# Designing a nanobody against FtsK

An aspartate sits on a loop of FtsK, the DNA translocase of Pseudomonas aeruginosa, near a helical surface of leucines and glutamates. What should a 118-residue nanobody offer such a site? Every structure and binding outcome here is computed, and none is measured.

Target sequence: MHDGITATLHIPRANGPGDDPLLKEAIRFVRETRRASISAIQRKLKIGYNRAARLVEEMELLNIVGPMKGDGSREVLS

Starting nanobody: EVQLVESGGGLVQPGGSLRLSCAASDYISSIGPMGWYRQAPGKGREFVAAISRGGITTYADSVKGRFTISRDNSKNTVYLQMNSLRAEDTAVYYCAAPSRLVPGVIYWGQGTQVTVSS

Structure prediction before any mutation:
């Protein structure tokens, strides 16, 4: 079912939030430690699983970390 | 569901320029980082450039200094300005964005062909 179009989601676009304020710190942590697991980020930044998972996903799209491998690990690409 | 439509590809001489656009069907201010990848014949898909919602940019080493990624949230569009094009830049270029609905899922555009040939 295609339900993705709803008028209640038309919030101000130009004034939407920028990056998660922790994104830069997450990138620094990953580059310095070469650890990219959700749990490592949760502990370092003292945040919940869902927020940490989103930061990791964003870093994957920014090519900071690679895709998840069969063993659940990710390479740090930069 | 996000749909991504690339445009701006074409045939260009070495040293020339092209500007690729990726229009998103959803508000990109609510979408995470967006990026460009490319795939040349007989090769795997490789990263080109990406930009976060807040403007953090990343580039493959092979394109640094020649390509510039930008986004205009008011137009729901991400751009790739490609200058000083070389034969090695010939590829199908794909726009990518994360799913808002399903964690871990990446949406891809249909691709736009860039051909650099004398």
């Amino acid at each position: 079912m295609h339900d993705g179009i709803t008028a209640t989601l038309h919030i101000p676009r130009a004034n939407g939030p920028g990056d998660d304020p922790l994104l830069k710190e997450a990138i620094r942590f990953v580059r310095e430690t070469r650890r990219a697991s959700i749990s490592a980020i949760q502990r370092k930044l003292k945040i919940g699983y869902n927020r940490a998972a989103r930061l990791v996903e964003e870093m994957e799209l920014l090519n900071i970390v690679g895709p998840m491998k069969g063993d659940g690990s990710r390479e740090v690409l930069s | 569901e996000v749909q991504l439509v690339e445009s701006g590809g074409g045939l260009v001489q070495p040293g020339g320029s092209l500007r690729l656009s990726c229009a998103a069907s959803d508000y990109i201010s609510s979408i995470g980082p967006m990026g460009w990848y490319r795939q040349a014949p007989g090769k795997g898909r490789e990263f080109v450039a990406a930009i976060s919602r807040g403007g953090i940019t990343t580039y493959a080493d092979s394109v640094k200094g020649r390509f510039t990624i930008s986004r205009d949230n008011s137009k729901n569009t991400v751009y790739l300005q490609m200058n000083s094009l070389r034969a090695e830049d010939t590829a199908v270029y794909y726009c990518a964005a994360p799913s808002r609905l399903v964690p871990g899922v990446i949406y891809w555009g249909q691709g736009t062909q860039v051909t650099v040939s004398s």

Numbering is sequential along each chain, with no antibody scheme. At the start, the binder's CDR2 loop meets that aspartate, target D19, through the S52 side chain and the backbones of R53 and G54. Binder P33, F47, A50, T58, P98 and I106 gather around target L61 and L62, while binder I56 lies against target L23, K24 and I27.

Each candidate edits the binder and is compared with the working design, the best so far.

## S52A+R53Q

Is S52A+R53Q predicted to make the binder less effective?

Result: Yes, much less effective. In CDR2, A52 still touches target L62 but lacks the hydroxyl that bonded to target D19. Q53 keeps its backbone bond to D19 yet loses the arginine's contacts with target P17 and G18. Either loss could loosen the hold on this loop.

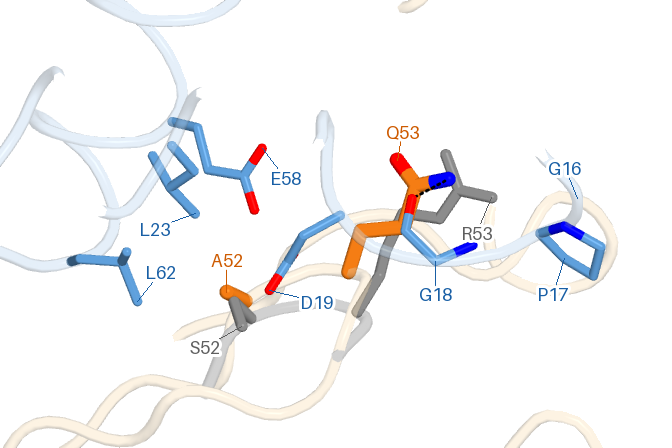
S52A and R53Q near target P17, G18, D19 and L62, with old side chains gray, new ones orange and target residues blue. Only one of the repeated predictions is pictured each time, with dashes for its possible hydrogen bonds; only those that persist from model to model count as bonds in the text.

## Y27F+S52L+P98R

Would dropping Y27F+S52L+P98R from the panel mean missing a better binder?

Result: No, predicted binding falls sharply. Binder L52 rests against target D19, L23 and L62 but cannot replace the serine's hydrogen bond. In CDR3, R98 adds salt bridges to target E57 and E60, while CDR1's F27 loses a marginal contact. The new charge pairs do not rescue a combination that probably leaves D19 short of a polar partner.

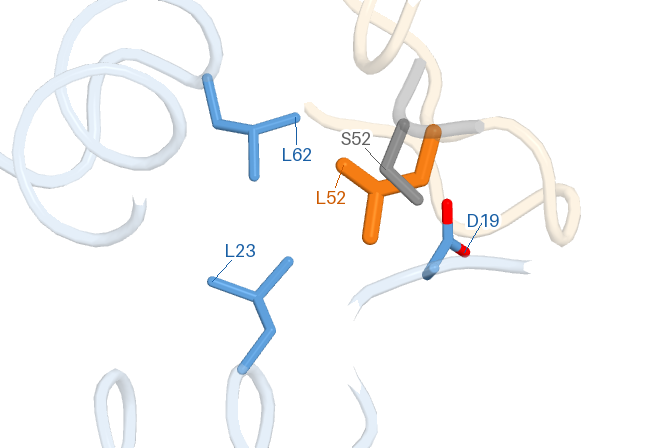
S52L beside target D19, L23 and L62.

## Y27F+S52E+S99P

Is Y27F+S52E+S99P predicted to strengthen or weaken binding?

Result: To weaken it greatly. No reliable pose emerges, so there are no new contacts to read. Binder Y27 only grazed target L9 and S99 had no steady partner, which casts suspicion on the acid replacing S52 beside target D19.

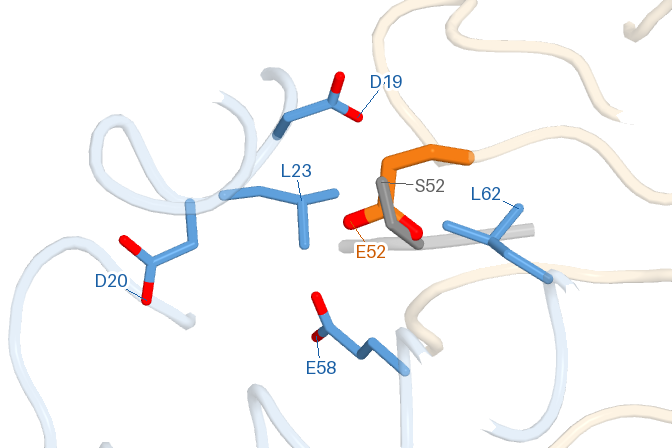
S52E with target D19, D20, L23, E58 and L62.

## S52E

Does S52E alone make the modelled binder less effective?

Result: Yes, drastically, and again the pose is uncertain. This edit is enough to do the damage. A plausible reason is that it replaces a small hydrogen-bond donor with a longer, negative side chain facing the negative target D19.

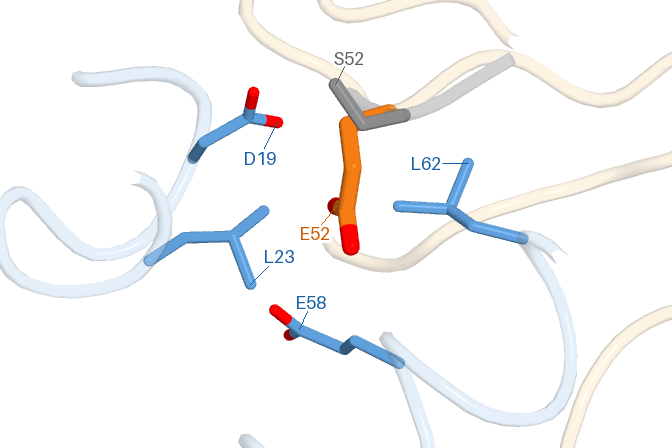
S52E with target D19, L23, E58 and L62.

## S52G

Suppose we set S52G aside. Are we overlooking a better binder?

Result: No, expected binding is far weaker. Binder G52 loses the side-chain bond to target D19 and only brushes target E58 and L62. The pose shifts, and binder P33 leaves L62. Glycine adds neither bulk nor charge, so the serine itself seems to matter: every replacement tried removes its hydroxyl.

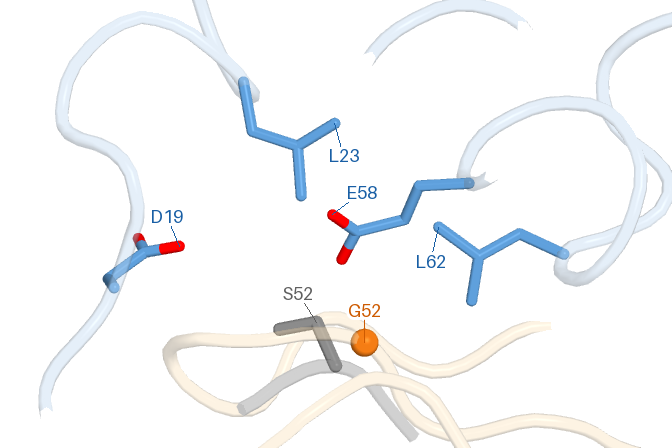
S52G near target D19, L23, E58 and L62.

## G32S+G54A+V105G

Which way does G32S+G54A+V105G move predicted binding?

Result: Steeply down. CDR2's A54 retains the backbone bond to target D19 and adds contact with it. Binder position 32 has no steady partner before or after, and CDR3's G105 gives up a faint touch on target E57. These contacts do not explain the loss, though replacing either glycine could strain its loop.

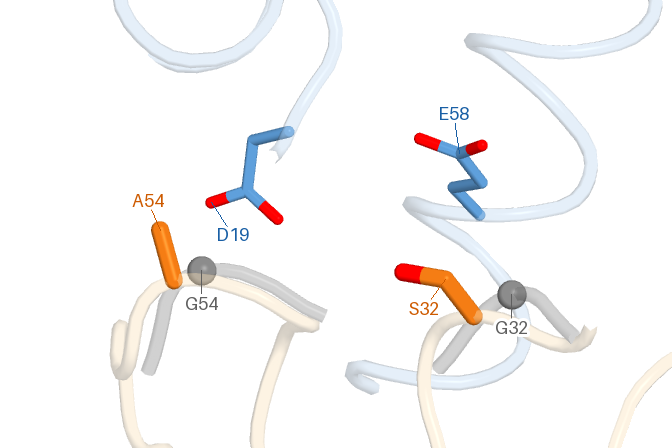
G54A and G32S with target D19 and E58.

## S29R+T58K

Is S29R+T58K expected to leave the binder less effective?

Result: Yes, by a wide margin. Binder T58, in CDR2, packed against target L62 and bonded to its backbone. K58 instead forms salt bridges with target D19 and E58 in a different pose, while CDR1's R29 finds no steady partner. The new salt bridges apparently cannot make up for the original fit.

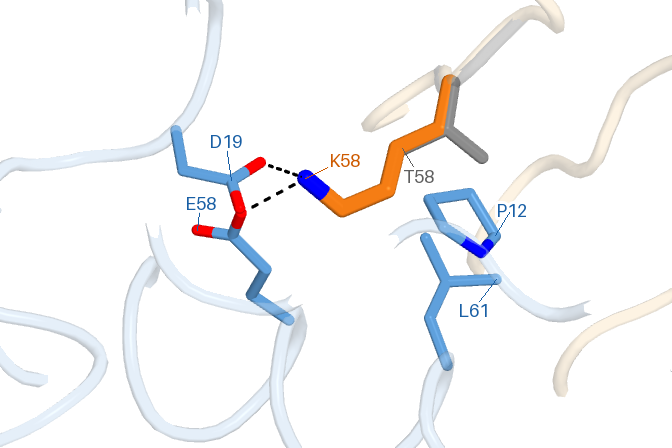
T58K with target D19, E58 and L61, the old binder overlaid on the new pose.

## G32D+I51V

If G32D+I51V leaves the panel, does a better binder go with it?

Result: No, the prediction is far worse. CDR2's V51 grazes target L62 just as isoleucine did, and CDR1's D32 makes no steady contact. The contacts offer no explanation. Both losing candidates that replace G32 may disturb CDR1, but neither tests that edit alone.

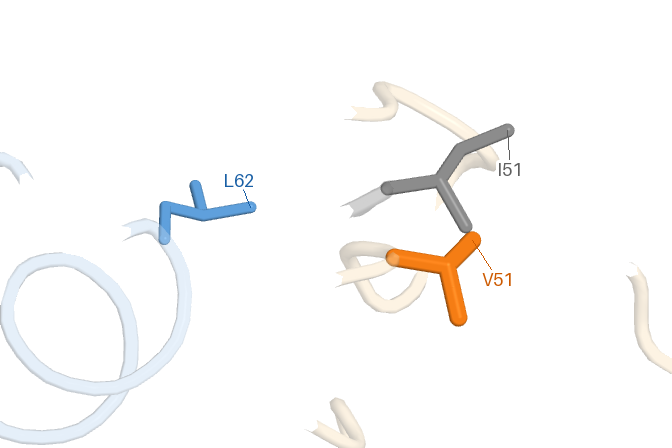
I51V beside target L62.

## P33N

Should we expect P33N to strengthen or weaken binding?

Result: It is predicted to weaken it. CDR1's proline lay against target E58, L61 and L62. Asparagine bonds to both the side chain and backbone of E58 and keeps L61, but loses L62. Nonpolar coverage of the two leucines seems worth more here than added hydrogen bonds.

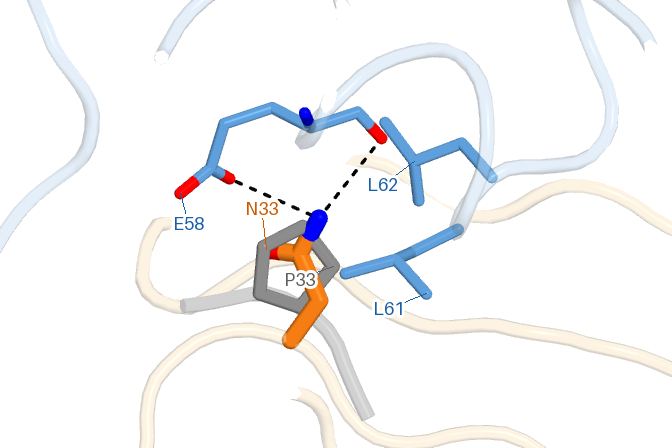
P33N against target E58, L61 and L62.

## G54P+R100E

Does G54P+R100E reduce the binder's predicted effectiveness?

Result: Yes, severely. Proline has no backbone NH to donate, and binder P54 loses the bond to target D19. The bonds from binder S52 and R53 to D19 vanish too. In CDR3, E100 gains a backbone bond to target R54, where the arginine had no steady contact. The dismantled D19 site is the likelier cause, though the edits come together.

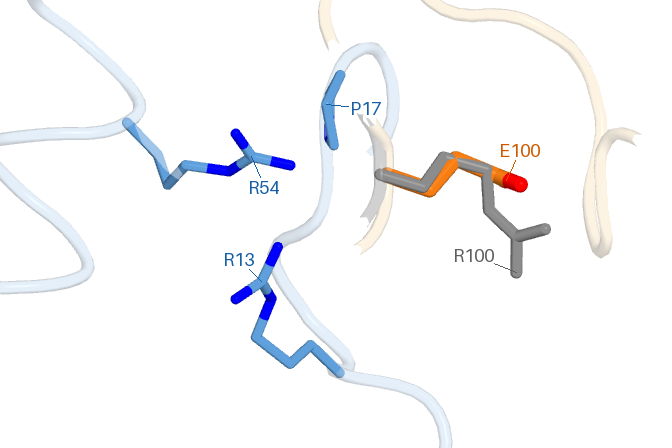
R100E with target R13, P17 and R54, the old binder overlaid on the new pose.

## S99D

Would we miss a better binder by dropping S99D?

Result: Yes, predicted binding improves, and S99D enters the working design. Neither serine nor aspartate at this CDR3 position touches the target steadily, so direct contacts do not explain the gain. The pose shifts, perhaps because the loop settles differently.

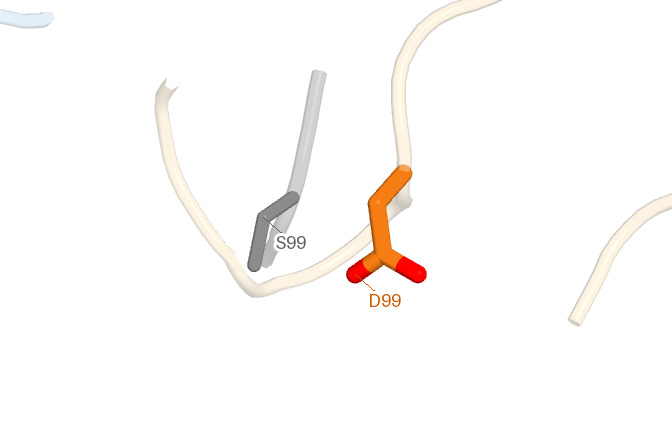
S99D, with no target residue close enough to draw.

## T58I

Is the T58I variant modelled as a stronger or weaker binder?

Result: Much weaker. Binder T58 bonded to the backbone of target L62 and touched both L62 and target I64. Isoleucine keeps only I64, the pose shifts, and binder I56 leaves target L23. As with lysine earlier, the hydroxyl is gone, which suggests it helps seat CDR2.

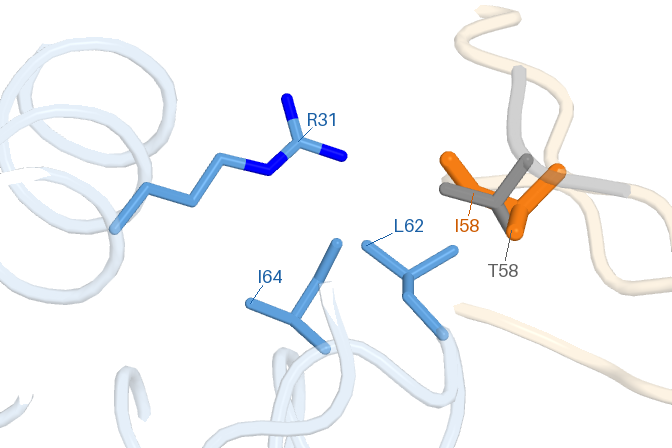
T58I near target R31, L62 and I64.

## S30Y

Does S30Y make the binder less effective in the prediction?

Result: Yes, far less. This CDR1 position has no steady target contact as serine or tyrosine, leaving the loss unexplained. The large ring might alter the loop's shape.

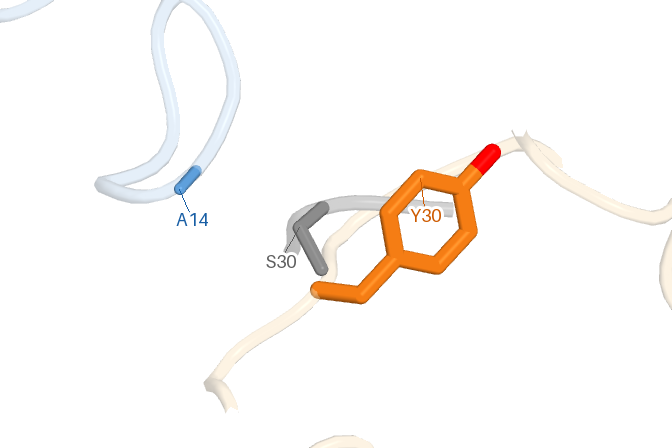
S30Y near target A14.

## G54L+P103R+G104L

Say we discard G54L+P103R+G104L. Have we lost a better binder?

Result: No, computed binding drops heavily. Binder L54 keeps the backbone bond to target D19 and adds packing. In CDR3, R103 gains a salt bridge to target E57, but L104 loses the glycine's backbone bond to that residue, and the pose shifts. Bulk in place of two loop glycines may cost more than the salt bridge returns.

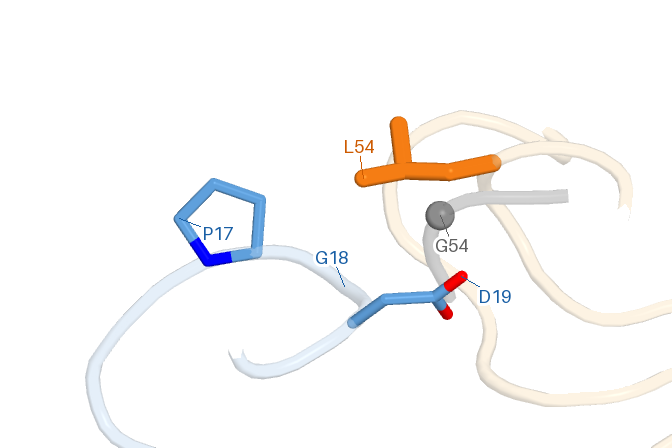
G54L beside target P17, G18 and D19.

## P98A+L101G

Does the prediction for P98A+L101G show stronger or weaker binding?

Result: Stronger, and both edits join S99D in the working design. Binder A98 touches target L61 less than proline did, and position 101 has no steady contact either way. As the pose shifts, however, binder R100 gains salt bridges to target D19 and E58 and a bond to the backbone of target G18. A more flexible CDR3 may let the arginine reach them, though neither edit can be credited alone.

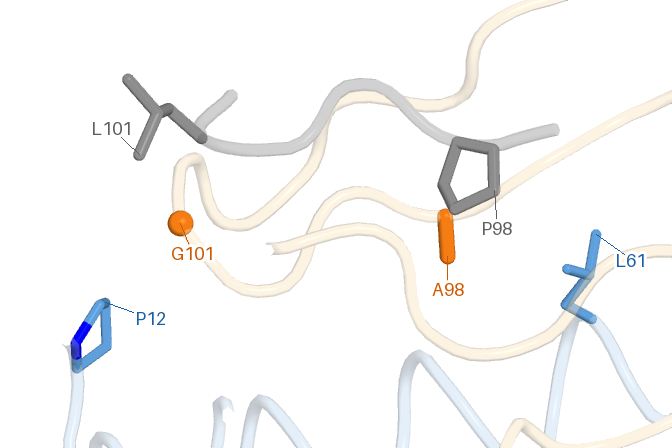
P98A and L101G with target P12 and L61.

## G35R+R100M

Is the binder predicted to be less effective with G35R+R100M?

Result: Yes, it is. Binder R100 paired with target D19 and E58 and bonded to the backbone of target A14, G16 and G18. Uncharged methionine keeps none of this. CDR1's R35 packs against target L61, which glycine only skimmed, but the pose shifts and binder G104 loses its bond to target E57. The lost polar network probably outweighs the extra packing.

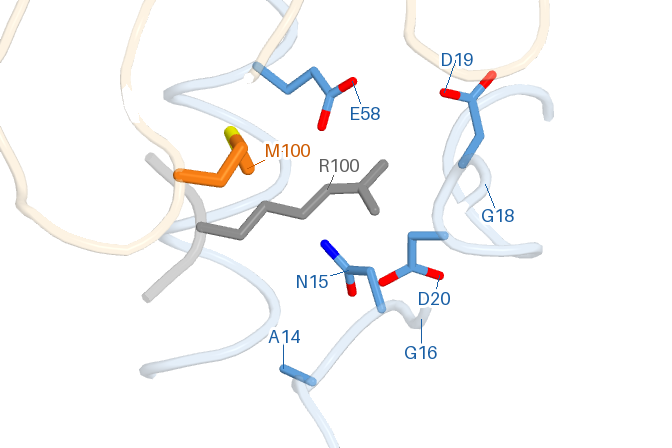
R100M near target A14, G16, G18, D19 and E58.

## I28T+P33V+V105G

Would omitting I28T+P33V+V105G cost us a better binder?

Result: Yes, it is predicted to bind better, and all three edits are kept. Binder V33 preserves the packing on target E58, L61 and L62 and, having a backbone NH that proline lacks, bonds to E58. Binder G105 gains a backbone bond to target E57, while T28 makes no steady contact. Elsewhere, binder Y37 and A96 reach L61, though S52 leaves L62 and binder I56 leaves target L23 and I27. Valine seems to supply a hydrogen bond without asparagine's sacrifice of packing, but no edit is isolated, and V105G also appeared in a losing combination.

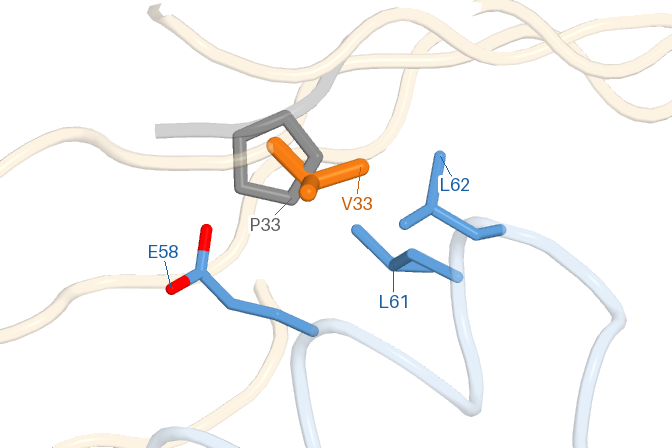
P33V against target E58, L61 and L62.

## The resulting design

The best design overall carries I28T+P33V+P98A+S99D+L101G+V105G. It is predicted to bind far better than the start, with a confidently modelled interface.

Final nanobody: EVQLVESGGGLVQPGGSLRLSCAASDYTSSIGVMGWYRQAPGKGREFVAAISRGGITTYADSVKGRFTISRDNSKNTVYLQMNSLRAEDTAVYYCAAADRGVPGGIYWGQGTQVTVSS

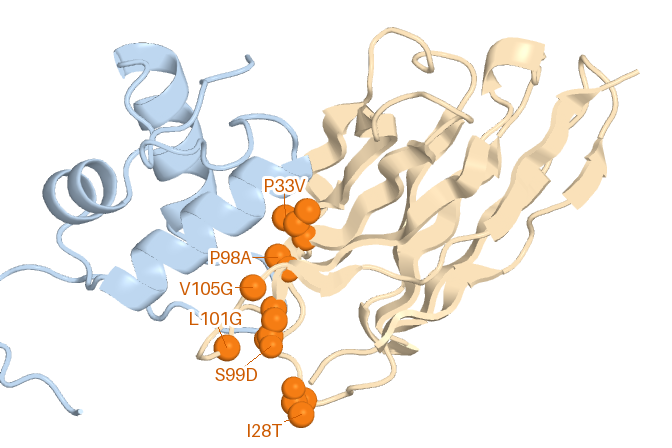
The whole final complex, target pale blue and binder pale orange, with side chains that differ from the start as orange spheres.

## What does FtsK want from a binder?

At target D19, the predictions favor a small hydroxyl and backbone donors, supplied by binder S52, R53 and G54. Every candidate replacing S52 or G54 fares far worse, although G54 is never edited alone.

At target L61 and L62, they favor nonpolar coverage from binder V33, Y37, F47, A50, A96 and I106. Position 33 seems to need a compact hydrophobic side chain. Position 58 prefers threonine, which both packs on L62 and bonds to its backbone.

In CDR3, they favor aspartate at 99 and, as a pair, small residues at 98 and 101. Arginine appears to suit position 100, where it ends up bonded to the backbone of target G18 and resting against target E58, without its earlier salt bridges. Backbone bonds from binder P103 and G105 hold target R54 and E57.

The predictions argue against an acid at binder 52, proline at 54, asparagine at 33 and tyrosine at 30. They also discourage adding positive charge simply because the site is acidic: the candidates that place a new arginine or lysine in a salt bridge all give up existing hydrogen bonds, and all are predicted to bind far worse.